Client: This site sets awkward neighbours side by side: flat, greasy tryptophan rings on strands, a negatively charged aspartate close by, and a helix face of small alanines. The target is a DUF3892 domain-containing protein from Bacteria, and the binder is an antibody Fv with a heavy chain (HC) and a light chain (LC), each numbered sequentially from its first residue. These are the sequences.
Target: MADVQVTCINKRDRNSTHEGITHLGNPNSANGGWKWTRAQVIASIEAKDNTFYTMVNGNRGNIGVVDGPNGKYVRTYADGKWNDNLLALPECS
Starting Fv: VH: EVQLVESGGGLVKPGGSLRLSCAASGFTFSNSRMSWVRQTPEKRLEWVATISPIRGKTYFPDSVQGRFTISRDNAKNSLYLQMNSLRAEDTAVYYCARYPADNPYRFLLSWGQGTTVTVSS VL: DIVMTQTPLSLSVTPGQPASISCKSSQSVEFSFGLNRLNWYLQKPGQSPQLLIYLASNRFSGVPDRFSGSGSGTDFTLKISRVEAEDVGVYYCLQNFGGRMTFGGGTKVEIK

Here is the predicted structure of the unmutated complex.
């Protein structure tokens, strides 16, 4: 299981909440950039293939799967509480 | 520049032991999944062991389970393979190999030059 | 374990002509849609293996565009559009679907 930093997201539109996140990625990872769809990230988390995290203002947030009314999506959490740090990330190219 | 340099190969009799080392440089070793892969005299490639990043879990095929152990020393940027109860079929060139760090991909990115292990009477 | 079957075992190719190598797995290596954990390596004479294609179809950095990979699930192909002298060696496919890696038996490519 690898622990992977996410540094960018894409959303359906600029005002989307977490349910609107479509892609997660890191353009500057050590071995070149990556960008996965939300479904690929969810599949990886649920299979215990990887763990994903953010670093926003020095604060680590873990990325978890939420089973929402309109389907599964991802969100950051820290200290047992969901937060909005994932939405603070810049847009993936 | 990424380098992986294997050492510790040699001639050993069946039932013997060897310890292989892999010195790593040019990348963040502690974040990298690492594997040993061997190449038989028939040029077949066989996976031998994997260790996950940091103090990660270890994984082995049935052919070496219980006989081989893999370990890492992140402070020394070193990967090790302890081979016990060696058999003739363990004769091969042993490569250490790294995976991409900091991304979710699972392919062997870089391979060392290899160290030769010969098990014969 | 997932058995990888590579064909042909060897190819003798006139320079400038295309080459095609097949790799078939005994079960799907598609982890999620579009994520086929199938990789291609070339081992040139006297060298260690080097990565050509990852995730079935992505050329690794520095690999010439005459190399291309395709396929999904259980059936994969590596193509070389115009074989050059430097392409000589043994080609291997590798699956890493669940961390228990297995390799194809190799395809030796030679120049006529």
């Amino acid at each position: 299981m690898a622990d992977v930093q996410v540094t960018c997201i894409n959303k359906r539109d600029r005002n989307s909440t977490h349910e609107g996140i479509t892609h997660l990625g890191n353009p500057n990872s050590a071995n070149g950039g990556w960008k996965w769809t939300r479904a690929q990230v969810i599949a990886s988390i649920e299979a215990k293939d990887n763990t994903f995290y953010t670093m926003v203002n020095g604060n680590r947030g873990n990325i978890g799967v939420v089973d929402g009314p309109n389907g599964k999506y991802v969100r950051t959490y820290a200290d047992g509480k969901w937060n909005d740090n994932l939405l603070a990330l810049p847009e993936c190219s | 520049e990424v380098q992986l340099v294997e050492s510790g190969g040699g001639l050993v009799k069946p039932g013997g032991s060897l310890r292989l080392s892999c010195a790593a440089s040019g990348f963040t070793f502690s974040n990298s999944r690492m594997s040993w892969v061997r190449q038989t005299p028939e040029k077949r490639l066989e996976w031998v062991a994997t260790i996950s990043p940091i103090r990660g879990k270890t994984y082995f095929p049935d052919s070496v389970q219980g006989r081989f152990t893999i370990s890492r020393d992140n402070a020394k940027n070193s990967l090790y393979l302890q081979m016990n109860s060696l058999r003739a079929e363990d004769t091969a060139v042993y490569y250490c190999a790294r995976y991409p760090a900091d991304n979710p991909y699972r392919f062997l990115l870089s391979w060392g030059q290899g160290t030769t292990v010969t098990v014969s009477s | 374990d997932i058995v990888m079957t590579q064909t042909p075992l060897s190819l003798s190719v006139t320079p400038g002509q295309p080459a095609s190598i097949s790799c078939k797995s005994s079960q799907s290596v598609e982890f999620s849609f579009g994520l086929n954990r199938l990789n291609w390596y070339l081992q040139k004479p006297g060298q260690s293996p080097q990565l050509l294609i990852y995730l079935a179809s992505n050329r690794f950095s520095g690999v010439p565009d005459r190399f291309s990979g395709s396929g999904s699930g259980t059936d994969f192909t590596l193509k070389i559009s115009r074989v050059e002298a430097e392409d000589v060696g043994v080609y291997y496919c590798l699956q890493n679907f669940g961390g228990r890696m297995t390799f194809g038996g190799g395809t030796k490519v030679e120049i006529k």
How does the Fv meet that surface?

Consultant: Mostly with CDR-H3 and CDR-L1. In the starting model, HC N103, P104 and Y105 lie against target W34 and W36, with P104 also reaching F52. HC R106 and LC R37 pair their positive charges with target D49. LC F31, F33 and L35 cover the helix around target Q40 and A43. All of this, structures and rankings alike, is computed rather than measured, so whether any version really binds is unknown. Each mutant is compared with the parent sequence, meaning the best design so far, and replaces it only by ranking better.

Client: Take HC A101→M in CDR-H3 together with LC L35→M in CDR-L1. What happens?

Consultant: The double mutant ranks far worse in silico, so the parent sequence stays. In the parent, LC L35 sits against target W36 and Q40, while HC A101 has no steady target contact. For the mutant, the model finds no binding arrangement it can trust, so there are no new contacts to read. Methionine is much bulkier than alanine, which may disturb CDR-H3, but the pair doesn't show which mutation does the harm.

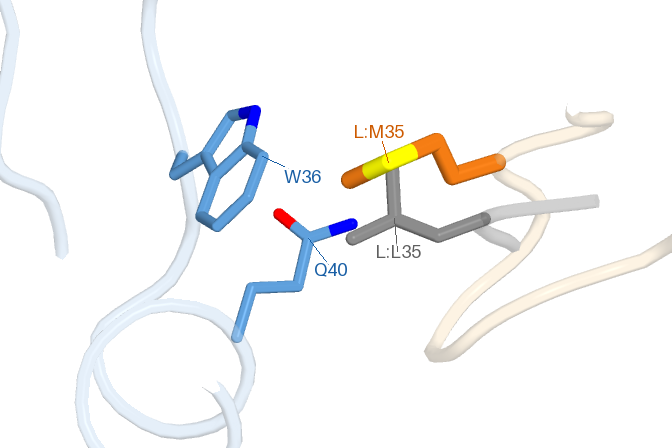
LC L35→M beside target W36 and Q40, with the old side chain in gray, the new one in orange and the target's residues in blue. Here and below, any dashes link polar atoms that lie close in one sampled model; the discussion ignores those that don't recur across predictions.

Client: And HC P104→H, in the middle of CDR-H3?

Consultant: A large predicted loss; the mutation is dropped. P104 nestles among target W34, W36 and F52, an aromatic patch that suits a compact, nonpolar side chain. With histidine the pose is no longer reliable. Histidine is larger and more polar than proline, and the extra size alone may be too much here.

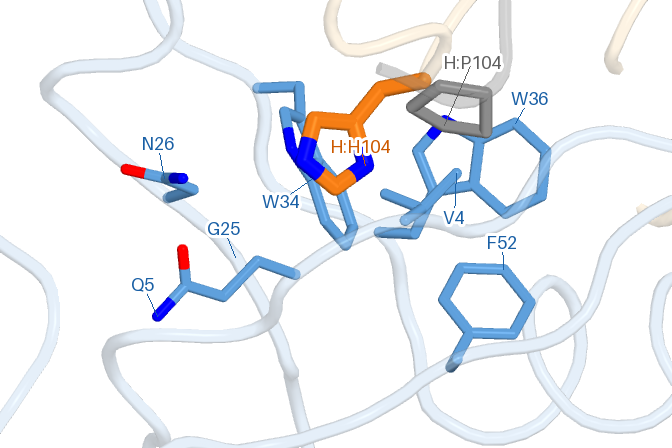
HC P104→H laid onto the earlier design's pose, near target W34, W36 and F52.

Client: On the light chain, what about S32→Q in CDR-L1?

Consultant: It underperforms the parent sequence in silico, though less drastically, and isn't kept. LC S32 only grazes target A39, Q40 and A43 on the helix. The glutamine version has no dependable pose. A likely reason is length: glutamine is a good deal longer than serine, and this spot is close to the helix.

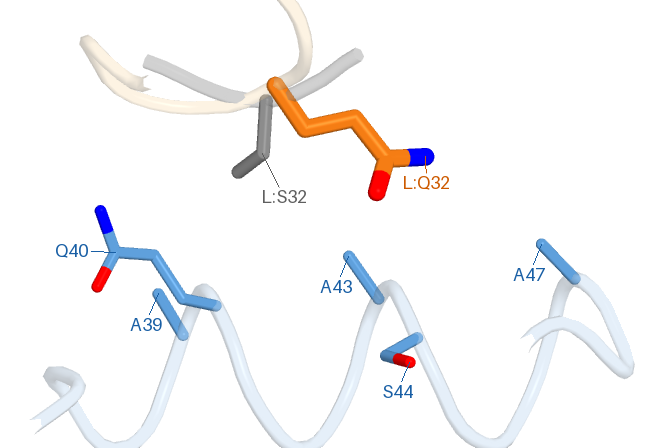
LC S32→Q beside target A39, Q40 and A43.

Client: Its neighbour, LC F31→S?

Consultant: This mutant ranks far worse by prediction, and F31 remains. The phenylalanine covers target A43, S44, A47 and D49, a broad contact for one side chain. Serine leaves the model without a credible pose. It is small and has no aromatic ring, so losing the ring is a plausible cause.

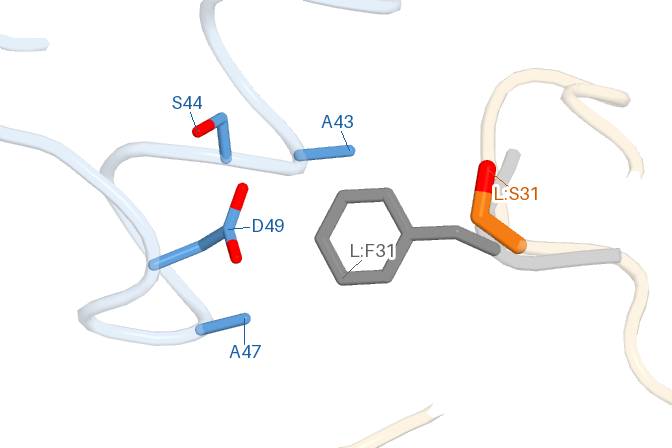
LC F31→S laid onto the earlier design's pose, near target A43, S44, A47 and D49.

Client: Now two CDR-H3 mutations at once, HC D102→W and HC P104→M?

Consultant: Together they bring a steep predicted loss, and neither is carried forward. D102 makes only light contact with target V4, S29, A30 and W34, while P104 fills the space by W34, W36 and F52. The mutant has no trustworthy pose. Both new side chains are much larger than the old ones, so crowding is a fair guess, but the blame can't be divided between them.

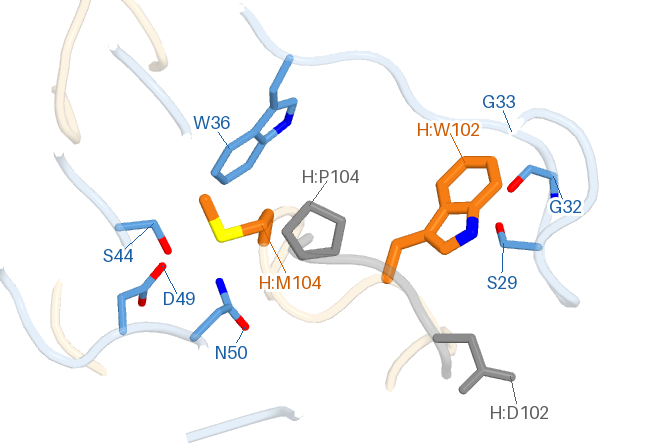
HC D102→W and HC P104→M laid onto the earlier design's pose, near target S29, W36, D49 and N50.

Client: What does HC Y105→N do, one step along the same loop?

Consultant: It outperforms the parent sequence in silico by a wide margin and becomes the new parent. The tyrosine lies against both target W34 and W36. The asparagine gives up W34 but still touches W36 and adds a hydrogen bond to it. A smaller, polar side chain may simply fit better beside that ring than a second bulky aromatic.

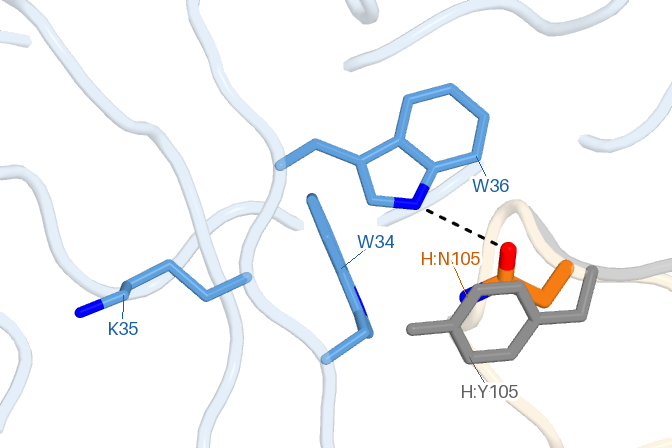
HC Y105→N beside target W34, K35 and W36.

Client: With N105 in place, how does HC D102→G fare?

Consultant: It comes out level with the parent sequence, which therefore stays. D102 uses its backbone, not its side chain, to hydrogen-bond target W34; G102 does the same with target S29 instead. Elsewhere HC P53 gains contact with target A2 and HC A101 gains a backbone hydrogen bond to S29, while HC R106 loses its hydrogen bond to the D49 backbone. Those gains and losses may roughly cancel. The aspartate side chain, at least, seems to earn little.

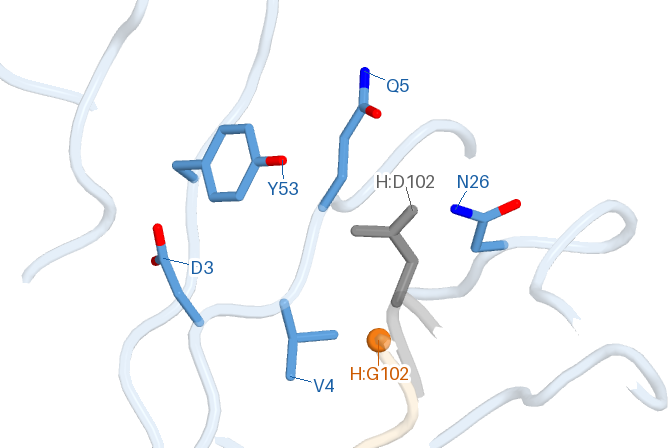
HC D102→G near target V4, Q5, N26 and Y53.

Client: Try HC P104 again, this time P104→L?

Consultant: Far worse in the predicted ranking, so the proline stays. In the current parent, P104 touches target V4, W34, W36 and F52, and its backbone hydrogen-bonds N50. Leucine is greasy enough for such company, yet the model loses its reliable pose. Hydrophobic character alone is evidently not sufficient in these predictions; like histidine, leucine is bigger than proline, which again points to size.

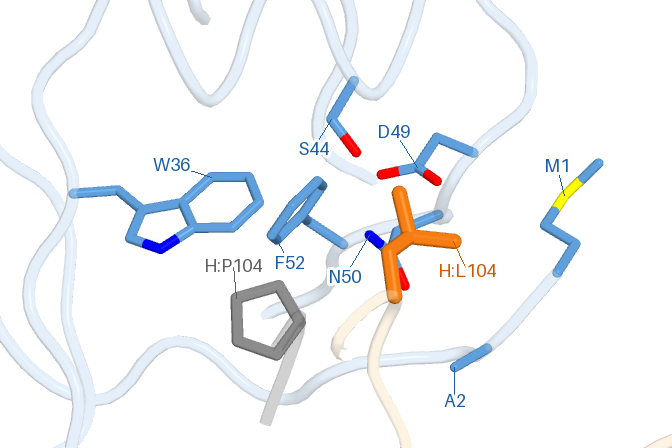
HC P104→L laid onto the earlier design's pose, near target W36, N50 and F52.

Client: How about HC D102→N paired with HC F107→I, both in CDR-H3?

Consultant: No predicted change worth the name, and the parent sequence is kept. N102 retains the backbone hydrogen bond to target W34, and its side chain adds one to the backbone of target Q5. Position 107 has no steady target contact with either residue. Why the extra hydrogen bond brings no improvement isn't clear from the contacts.

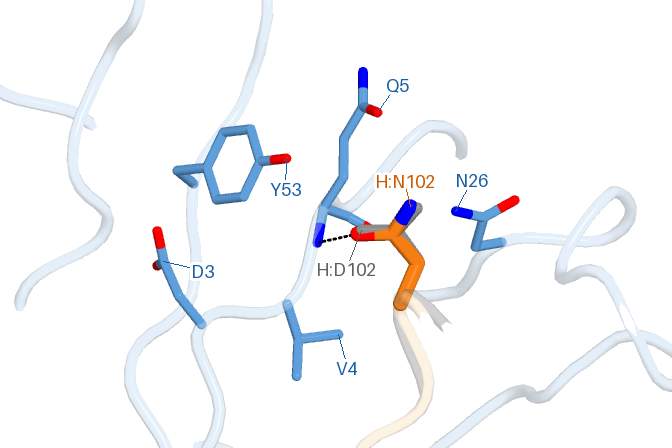
HC D102→N near target D3, V4, Q5, N26 and Y53.

Client: The same HC D102→N, but now with HC R33→H in CDR-H1?

Consultant: This pair ranks better in silico, and both mutations pass into the new parent sequence. R33 merely brushes target M1 and A2 at the chain's start. H33 settles against both and hydrogen-bonds the M1 backbone, while N102 makes the same bonds to Q5 and W34 as before. Histidine is shorter than arginine, which may suit this edge. The gain belongs to the pair: D102→N brought none alongside F107→I, which hints at R33→H without proving it.

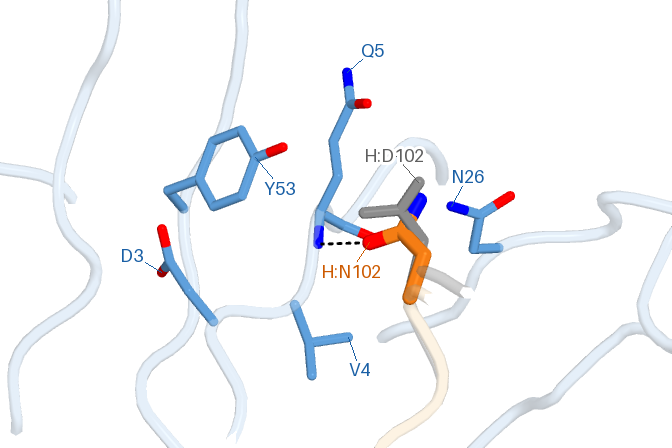
HC D102→N near target D3, V4, Q5, N26 and Y53.

Client: Does HC H33→L change the picture at that position?

Consultant: Hardly; the two are predicted to be on a par, and H33 stays. Leucine keeps its contact with target A2 but loses the hydrogen bond to the M1 backbone and the contact with M1. In exchange, HC S52 hydrogen-bonds the M1 backbone, HC N103 bonds S29, and LC Y54 bonds N31. These new bonds may make up for the lost one, so histidine looks useful here but not essential.

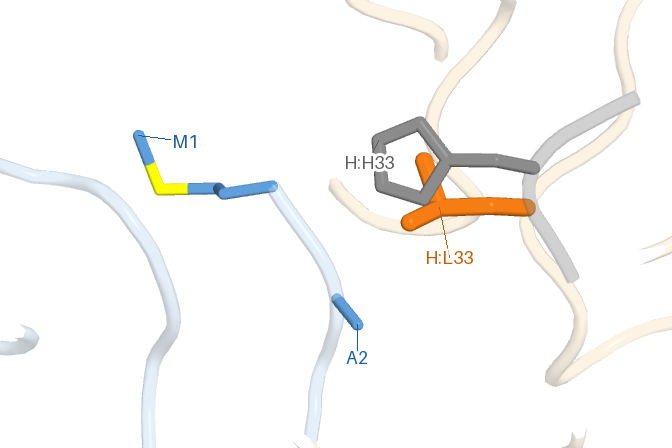
HC H33→L beside target M1 and A2.

Client: Back on the light chain, LC S32→V?

Consultant: It neither gains nor loses noticeably in the predicted ranking, and the parent sequence holds. S32 now sits against target Q40; valine does too, and also reaches A43, while HC P100 picks up contact with target N31. Valine is shorter than glutamine, which may be why the helix tolerates it. The added contacts don't translate into a better rank.

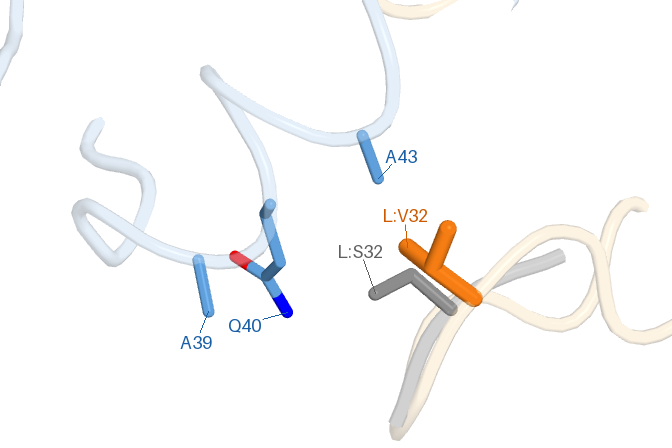
LC S32→V beside target A39, Q40 and A43.

Client: And HC N103→D combined with LC L35→I?

Consultant: Another draw in silico, with neither mutation adopted. D103 still lies against target W34, as N103 does, and I35 still covers W36 and Q40, as L35 does. Both swaps are close in size to the originals, and the contacts match, so an unchanged rank is unsurprising.

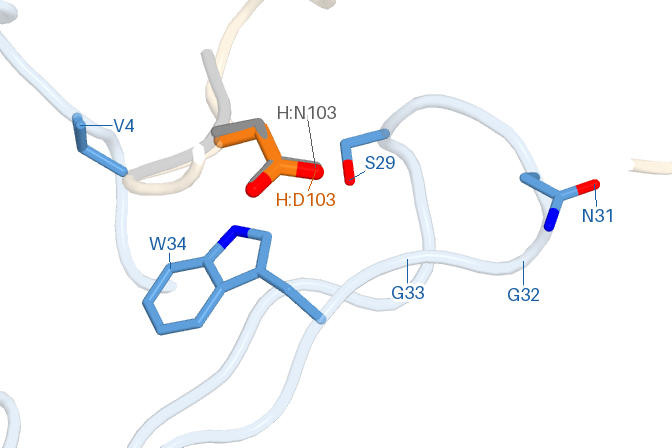
HC N103→D near target V4, S29, N31 and W34.

Client: LC F31 again, now as F31→H?

Consultant: This mutant outperforms the parent sequence by prediction, and H31 is carried forward. The contacts don't readily explain it. F31 covers target A43, S44, A47 and D49, whereas H31 has no steady target contact. On the heavy chain, P53 and I54 gain contacts with target M1 and P100 gains one with N31, but P104's backbone bond to N50, N105's hydrogen bond to W36 and R106's salt bridge with D49 disappear. Histidine does keep an aromatic ring, which serine lacked, though the two were tried in different parents.

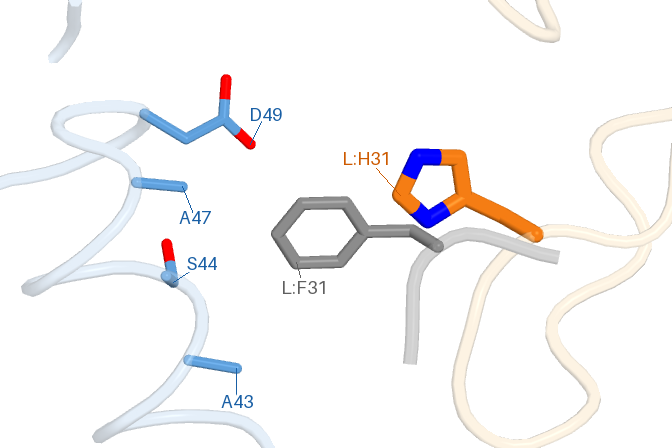
LC F31→H near target A43, S44, A47 and D49.

Client: What if LC L35→R puts a charge next to the tryptophan?

Consultant: The predicted rank stays about where it was, and so does L35. Leucine and arginine both rest against target W36. Arginine's long side chain is largely carbon, which may let it lie along the ring despite its charge. Nothing in the contacts suggests an advantage.

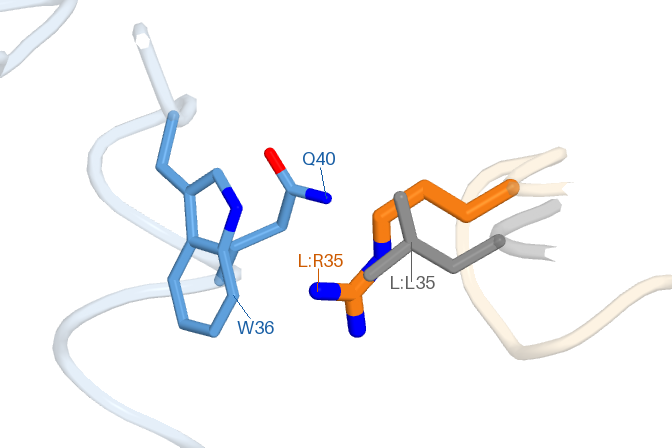
LC L35→R beside target W36 and Q40.

Client: And HC N102→E with HC N103→L?

Consultant: A large predicted loss, and both asparagines stay. N102 hydrogen-bonds the backbone of target Q5 through its side chain and W34 through its own backbone; N103 bonds the backbone of N31 and lies against W34. The double mutant has no pose worth trusting. Leucine's side chain can't hydrogen-bond, so it can't replace N103's link to N31, but glutamate may be equally at fault.

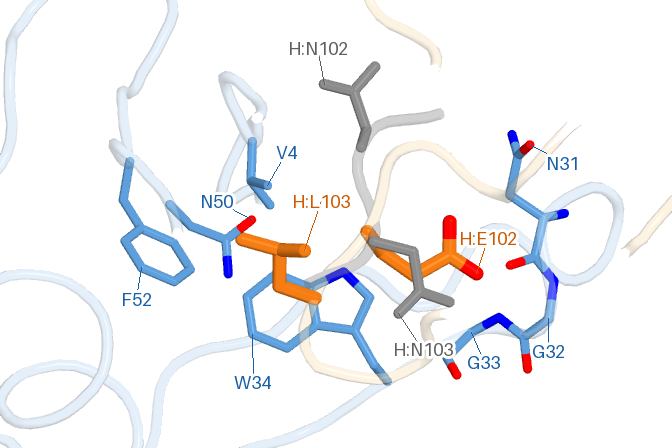
HC N102→E and HC N103→L laid onto the earlier design's pose, near target N31, W34, N50 and F52.

Client: So which sequence comes out on top, and what does it carry?

Consultant: The best design has HC R33→H, D102→N and Y105→N, plus LC F31→H. It ranks far better than the start in silico, with a confidently modelled interface.
Final Fv: VH: EVQLVESGGGLVKPGGSLRLSCAASGFTFSNSHMSWVRQTPEKRLEWVATISPIRGKTYFPDSVQGRFTISRDNAKNSLYLQMNSLRAEDTAVYYCARYPANNPNRFLLSWGQGTTVTVSS VL: DIVMTQTPLSLSVTPGQPASISCKSSQSVEHSFGLNRLNWYLQKPGQSPQLLIYLASNRFSGVPDRFSGSGSGTDFTLKISRVEAEDVGVYYCLQNFGGRMTFGGGTKVEIK

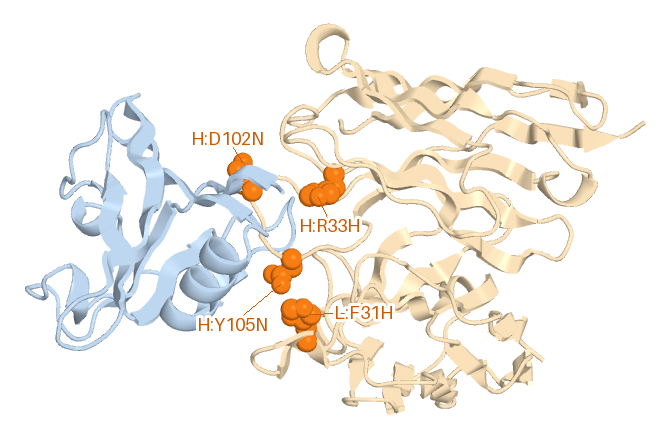
The whole final complex, with the target in pale blue, the binder in pale orange and the side chains that differ from the start as orange spheres.

Client: What, then, does this target want from a binder?

Consultant: The predictions favor a CDR-H3 that is compact where it meets the aromatic patch. HC P104, against target V4, W34, W36 and F52, is the position to protect: histidine and leucine each fail there, and so does methionine, though only alongside D102→W. Next to it, a small polar residue at HC 105 is favored over tyrosine; N105 still touches W36 in the final model, even without its earlier hydrogen bond.

Asparagine suits HC 102 and 103, where the side chains reach the backbones of target Q5 and N31. Neither is strictly required: glycine at 102 ranks level, as does aspartate at 103 when paired with LC L35→I. Glutamate and leucine there together are best avoided. HC R106 offers hydrogen bonds to the D49 backbone and to N50, but no mutation tests it.

At the target's first residues, a medium-sized side chain at HC 33 is favored, histidine or leucine, with HC P53 and I54 adding contact beside it.

On the light chain, F33 covers the helix at A39, Q40 and A43, untested by mutation. Position 32 should stay short, since valine is tolerated and glutamine is not. Position 31 favors histidine over phenylalanine and disfavors serine, for reasons the contacts leave open. Position 35 is forgiving: leucine and arginine rank alike against W36, isoleucine holds up in its pair, and methionine's failure came with HC A101→M, so it remains unresolved.

The broad caution is against adding bulk around HC P104, and against assuming that more contacts, or greasier ones, mean a better predicted rank.